# Side-chain edits in a minibinder against ribosomal protein bL17

The target was large ribosomal subunit protein bL17.

Target sequence: MRHRKSGRQLNRNSSHRQAMFRNMAGSLVRHEIIKTTLPKAKELRRVVEPLITLAKTDSVANRRLAFARTRDNEIVAKLFNELGPRFASRAGGYTRILKCGFRAGDNAPMAYIELVDRSEKAEAAAE

Starting minibinder sequence: DPKTVTMSKDISLAFAYDADDGPRFVVFHKGVPRLSLNFKELQEVFELDEEEAMGILEYLRNQ

Computed backbone of the complex, before any changes:
Amino acid sequence: MRHRKSGRQLNRNSSHRQAMFRNMAGSLVRHEIIKTTLPKAKELRRVVEPLITLAKTDSVANRRLAFARTRDNEIVAKLFNELGPRFASRAGGYTRILKCGFRAGDNAPMAYIELVDRSEKAEAAAE
Amino acid sequence: DPKTVTMSKDISLAFAYDADDGPRFVVFHKGVPRLSLNFKELQEVFELDEEEAMGILEYLRNQ
């Protein structure tokens, strides 16, 4: 009875959701702005902001923890080498969610989620 | 699909809205979003006067 509870079904759905947000977190760290649905942007913020906070203290233990959550050495490297130092003096609020209308077809509310960054604004816009 | 305005060969803008900051302009390079700018930053980055920037805002905010 206890072995056939819906926990296995729940774990499969949760595993797909975890994999999706892991991939989205990598994409956000890599590109620093992505487009998704508003609910996914809000949830992604809850995933990515702790990663950036973790990256402010560069240690082997913290790099291993970040790898466990991202499964990508390039993303871990960017988190610790670039984002941690960039946000070192910021207590939180590393992301911004921008509402950008509704998707055709299903009318899903859409948003951009981006990493805040004063120094990269001029460089990115110039290119 | 949101409206865009082409600023140069590879640079375009779309409108988005931040609950705290209000209107923002998402900058695309070769169709890929790079960052967002507020109204003042839009003017500074693209060297626009207020009238030009307001024209872009009005165009993008209209469907």
């Amino acid at each position: 009875m206890r072995h056939r509870k819906s926990g296995r079904q729940l774990n499969r759905n949760s595993s797909h959701r975890q994999a999706m947000f892991r991939n989205m977190a990598g994409s956000l760290v890599r590109h620093e702005i992505i487009k998704t649905t508003l609910p996914k942007a809000k949830e992604l913020r809850r995933v990515v902001e702790p990663l950036i906070t973790l990256a402010k203290t560069d240690s082997v233990a913290n790099r291993r923890l970040a790898f466990a959550r991202t499964r990508d050495n390039e993303i871990v490297a960017k988190l610790f080498n670039e984002l941690g130092p960039r946000f070192a003096s910021r207590a939180g609020g590393y992301t911004r969610i921008l509402k950008c209308g509704f998707r055709a077809g299903d009318n899903a509310p859409m948003a951009y989620i981006e990493l805040v960054d004063r120094s990269e604004k001029a460089e990115a816009a110039a290119e | 699909d949101p409206k865009t305005v082409t600023m140069s060969k590879d640079i375009s803008l779309a409108f988005a809205y931040d609950a705290d900051d209000g209107p923002r302009f998402v900058v695309f390079h070769k169709g890929v979003p790079r960052l967002s700018l507020n109204f003042k930053e839009l003017q500074e980055v693209f060297e626009l006067d207020e009238e030009e920037a307001m024209g872009i805002l009005e165009y993008l905010r209209n469907q």

Every structure and outcome here reflects a computed prediction of the interface, and none was measured in a laboratory.

## Variant 1: V26→N

With V26→N, the design was expected to be a much weaker binder than the starting sequence, which remained the reference. V26, on the binder's third strand, had rested against target Y112, whereas the asparagine variant could not be placed reliably on the target. A polar amide probably suited this aromatic surface poorly.

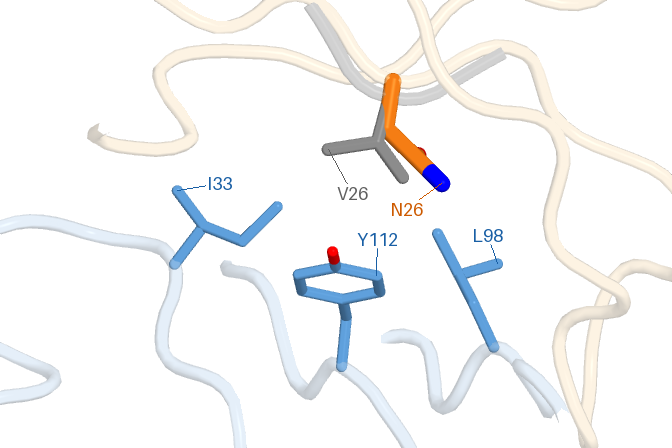
V26→N overlaid on the reference pose, with the old side chain in gray, the new one in orange and target I33, L98 and Y112 in blue. Each close-up shows one of several predicted models, with close polar atoms joined by dashes; the text counts only contacts that most of the models share.

## Variant 2: V26→A

V26→A was also expected to give a much weaker binder and was dropped. Again, no dependable binding arrangement emerged. Alanine is nonpolar but short, which suggested that the contact with target Y112 needed bulk as well as hydrophobicity.

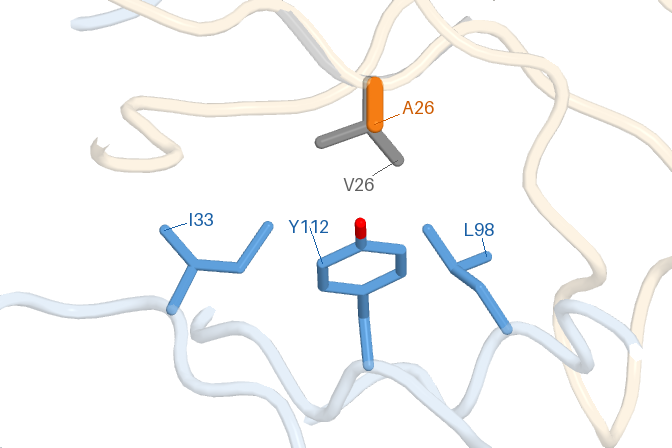
V26→A overlaid on the reference pose, beside target I33, L98 and Y112.

## Variant 3: P2→E

The P2→E variant was expected to be a stronger binder and became the reference. In a loop at the binder's N-terminus, P2 had only grazed target K35. Glutamate formed a salt bridge with that lysine, and both hydrogen-bonded to and lay against target Y112. Its reach and negative charge, which proline lacks, plausibly explained the gain. Elsewhere, binder L35 picked up contact with target E120.

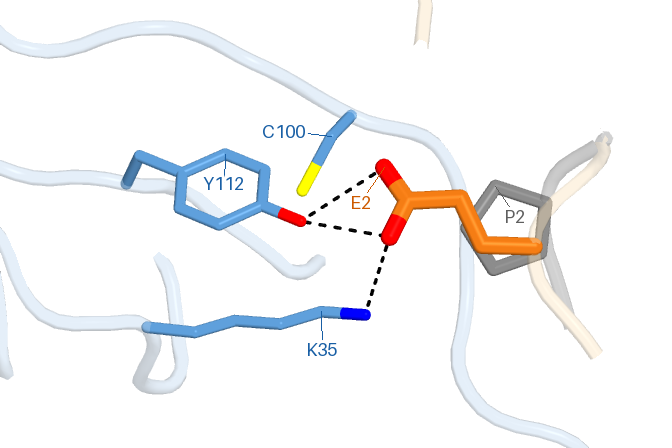
P2→E with target K35, C100 and Y112.

## Variant 4: L35→F

L35→F left expected binding about the same, so the reference kept leucine. On the binder's fourth strand, L35 had touched target E120 and K121. Phenylalanine touched K121 and A124, while binder E41 stopped packing against K121. The larger side chain seemed to rearrange contacts without a net benefit.

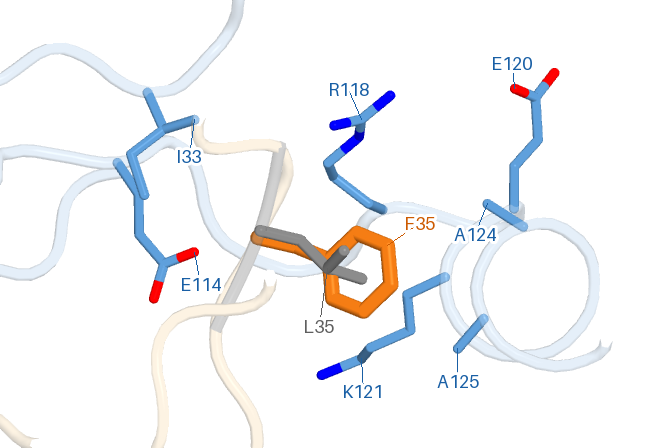
L35→F among target residues including E120, K121 and A124.

## Variant 5: S36→M

A much weaker binder was expected from S36→M, and the edit was set aside. S36, also on the binder's fourth strand, had hydrogen-bonded to target E114 through both its backbone and its side chain. The methionine variant had no trustworthy pose. Losing the hydroxyl, crowding a close polar contact, or both could have been responsible.

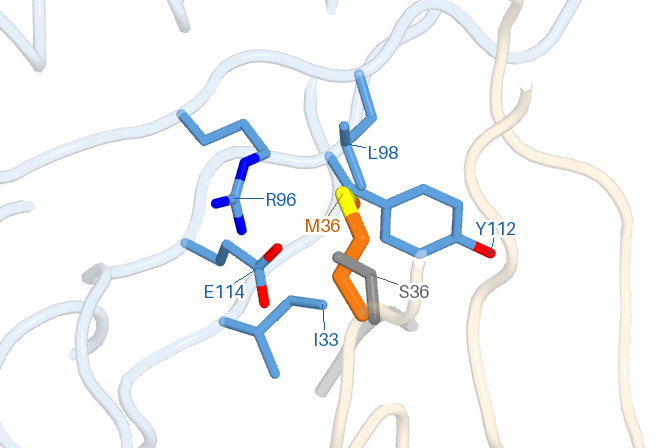
S36→M overlaid on the reference pose, with target I33, R96, L98, Y112 and E114.

## Variant 6: A19→E

A19→E was expected to make a stronger binder and joined P2→E in the reference. This binder loop position had made no consistent target contact, but glutamate reached target K99, lying against it and forming a salt bridge. Binder H29 also gained packing against target E127. The new charge pair apparently helped outweigh two losses: the salt bridge from binder D21 to target R96, and the contact from binder L35 to target E120.

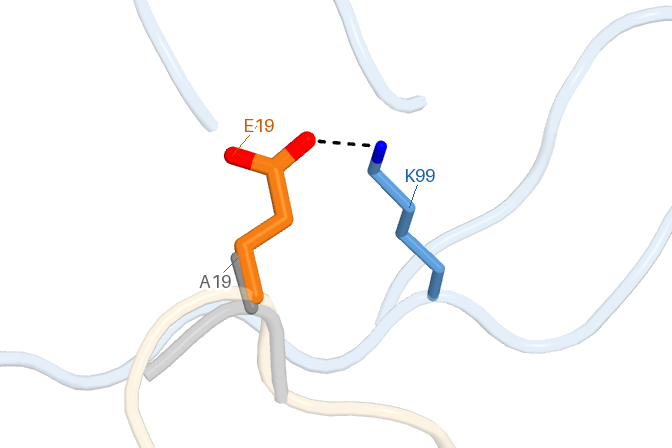
A19→E beside target K99.

## Variant 7: L35→F

Tried on the updated reference, L35→F was expected to bind neither more strongly nor more weakly, and was not retained. Both side chains rested on target K121, and binder H29 lost its packing against target E127. The aromatic ring again offered no evident advantage over leucine.

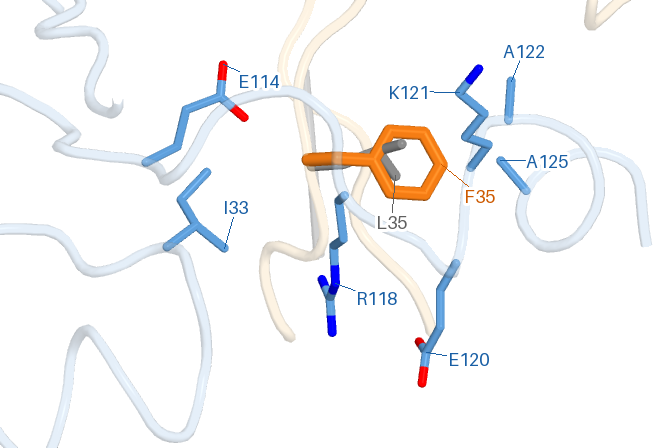
L35→F with nearby target residues including R118, K121 and A125.

## Variant 8: V26→I

The V26→I variant was expected to be a comparable binder, leaving the reference unchanged. Isoleucine preserved the contact with target Y112 and added one with target I33. Unlike asparagine and alanine, it retained valine's branched hydrophobic character, which probably explained why it was tolerated.

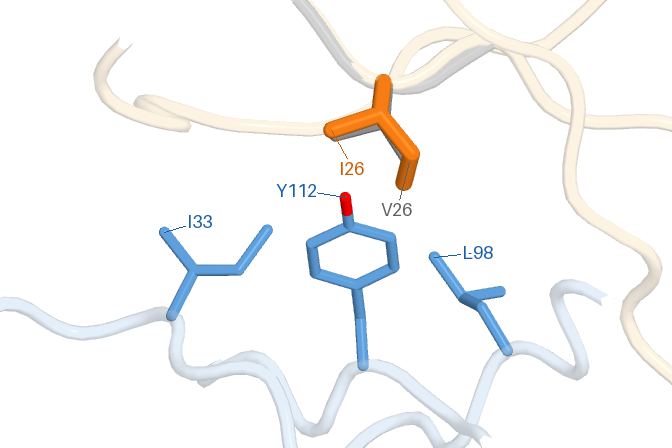
V26→I with target I33, L98 and Y112.

## Variant 9: G22→E

G22→E yielded what was expected to be a stronger binder, and it was carried forward. Neither residue at this position on the binder's third strand contacted the target consistently, so direct contacts did not explain the result.

Nearby, binder A16 gained contact with target C100, and binder E19 formed a salt bridge with target R45 and leaned on I97. Binder D18 lost its packing against target R96 and L98, along with its salt bridge to R96. Replacing a flexible glycine may have repositioned the adjoining loop, or the extra negative charge may have suited this basic target.

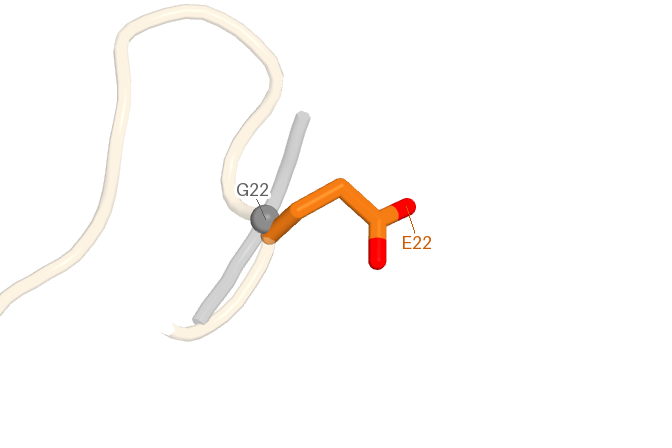
G22→E, with no target residue close enough to be drawn.

## Variant 10: D18→L

After D18→L, the design was expected to be a much weaker binder, so aspartate stayed. On the binder's second strand, D18 had only brushed target I97, L98 and K99. Leucine settled against target R96 and L98, and binder Y17 gained packing against K99. However, binder E19 lost contact with target I97, and binder E41 lost its packing against target K121.

These exchanges did not clearly account for so large a drop. Removing a negative charge near basic target residues was one possible cause.

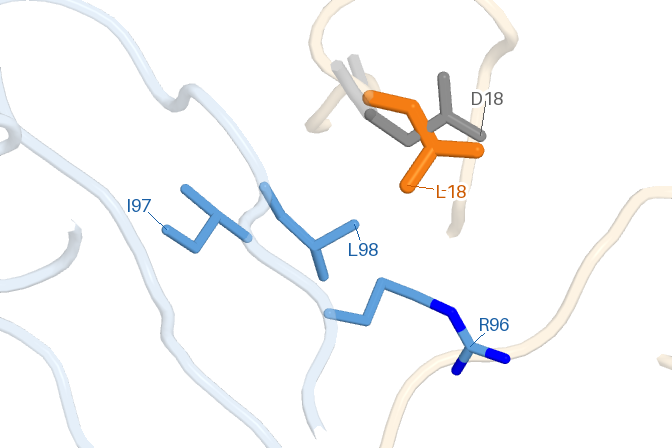
D18→L with target R96, I97 and L98.

## Variant 11: H29→F

Expected binding was essentially unchanged by H29→F, which was not adopted. On the binder's third strand, H29 had lain against target E127 and hydrogen-bonded to its backbone. Phenylalanine kept only the packing, suggesting that this hydrogen bond to the target's last residue contributed little.

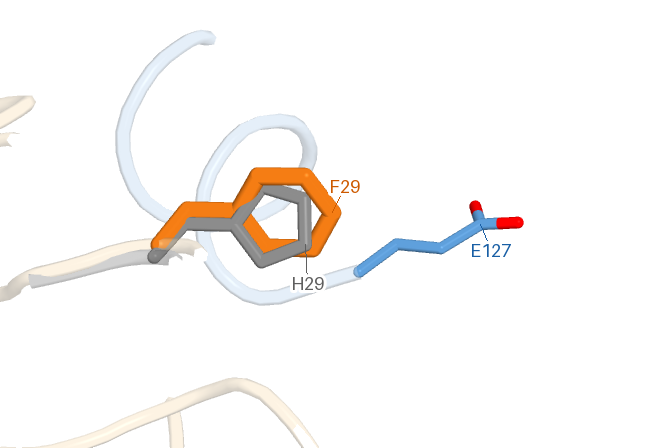
H29→F beside target E127.

## Variant 12: F28→V

F28→V was expected to give a binder of similar strength, and the reference stood. F28, on the binder's third strand, had touched target Y112, while the shorter valine made no lasting target contact. This contact with Y112 therefore appeared dispensable.

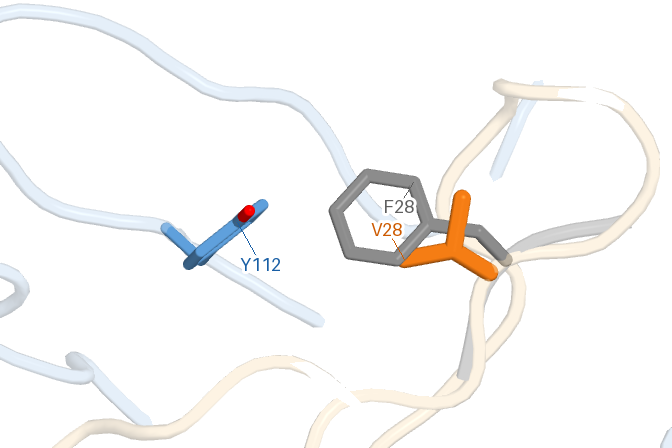
F28→V beside target Y112.

## Variant 13: L37→I

With L37→I, predicted binding stayed about level, and leucine was retained. L37, on the binder's fourth strand, had rested against target K121, but isoleucine held no consistent contact. Packing also disappeared between binder F28 and target Y112, and between binder E41 and target K121. These contacts seemed to be of secondary importance.

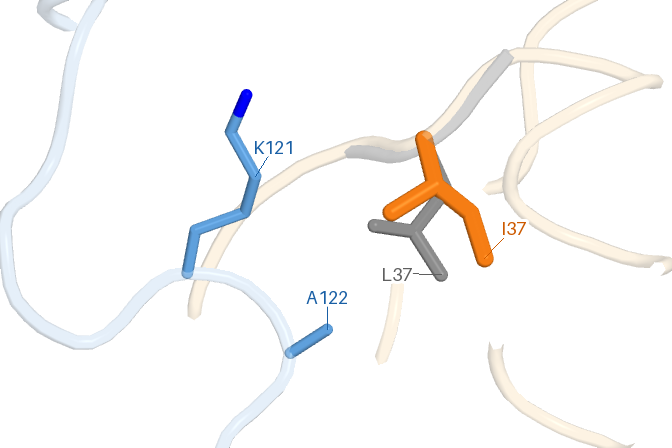
L37→I with target K121 and A122.

## Variant 14: E19→R

The E19→R variant was expected to be a much weaker binder and was discarded. The binder's loop glutamate had paired with target R45 and leaned on I97. Arginine lost the salt bridge and only skimmed I97, although binder L35 gained contact with target R118. Reversing the charge probably turned attraction to this basic patch into repulsion.

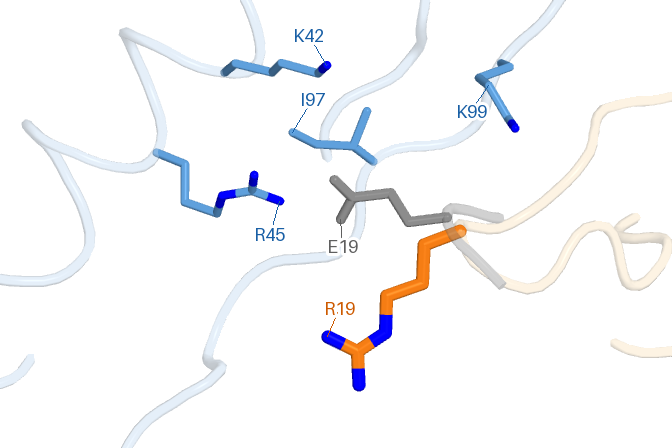
E19→R with target K42, R45, I97 and K99.

## Variant 15: R24→E

A far weaker binder was expected from R24→E, so the reference kept arginine. On the binder's third strand, R24 had packed against target R96 and L98, despite lying near the positive charges of target R96 and K121. Glutamate offered a complementary charge, yet no convincing complex was predicted. Arginine's long side chain may have supplied packing that mattered more than the repulsion, or it may have supported the binder's own fold.

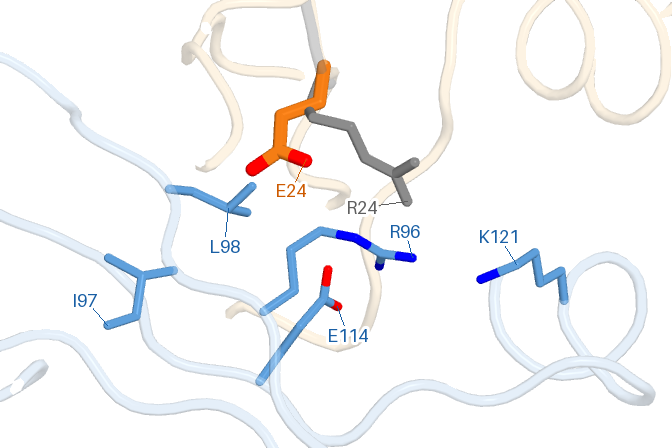
R24→E overlaid on the reference pose, with target R96, I97, L98, E114 and K121.

## Variant 16: V26→I

On the current reference, V26→I was expected to be about as strong a binder as the valine version, and was not kept. Isoleucine maintained contact with target Y112 and this time also reached target L98, while binder E41 lost its packing against target K121. The extra carbon again seemed to fit without adding anything useful.

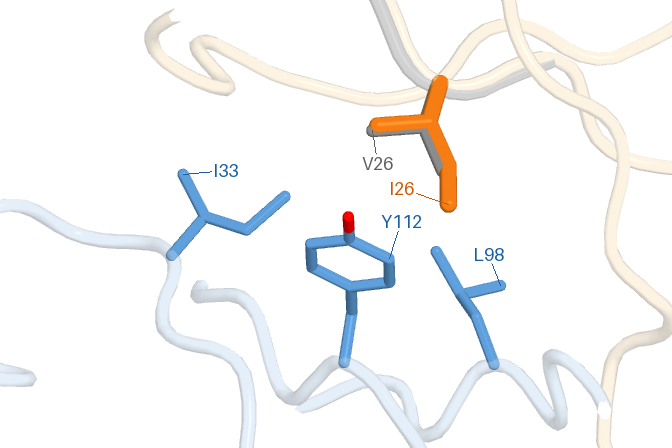
V26→I beside target I33, L98 and Y112.

## The final design: P2→E, A19→E and G22→E

The best design overall was variant 9, which combined these three edits. It had a confidently predicted interface and was expected to be a much stronger binder than the start.

Final sequence: DEKTVTMSKDISLAFAYDEDDEPRFVVFHKGVPRLSLNFKELQEVFELDEEEAMGILEYLRNQ

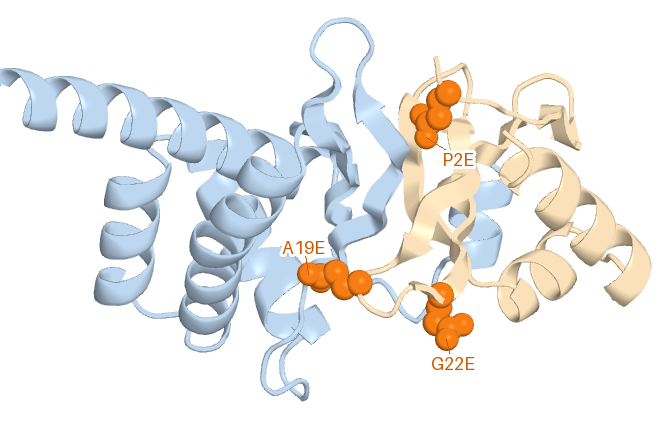
The whole final complex, with the target in pale blue, the binder in pale orange and the side chains changed by P2→E, A19→E and G22→E as orange spheres.

## What the predictions favored against bL17

The modelled interface centered on the target's strands. Binder A16, R24, V26 and P33 covered the patch formed by target I33, L98 and Y112, while binder Y17 made a backbone-to-backbone hydrogen bond with target K99. In this region the predictions favored valine or isoleucine at binder position 26, serine at 36 to hydrogen-bond with target E114, and arginine over glutamate at 24.

Around that center, they favored acidic binder side chains: E2 paired with target K35, and E19 with target R45 in the final design, where binder D21 also met target K99. Binder D18 and E22 were preferred despite having little or no direct contact. Binder positions 28, 29, 35 and 37 tolerated the nonpolar replacements tried, without predicted gain.

The predictions argued against a smaller or polar residue at binder position 26, a long nonpolar one at 36, leucine at 18 and a positive charge at 19. They also cautioned against adding acid solely because a basic target residue lay nearby, as at position 24, where the existing side chain already packed against the target.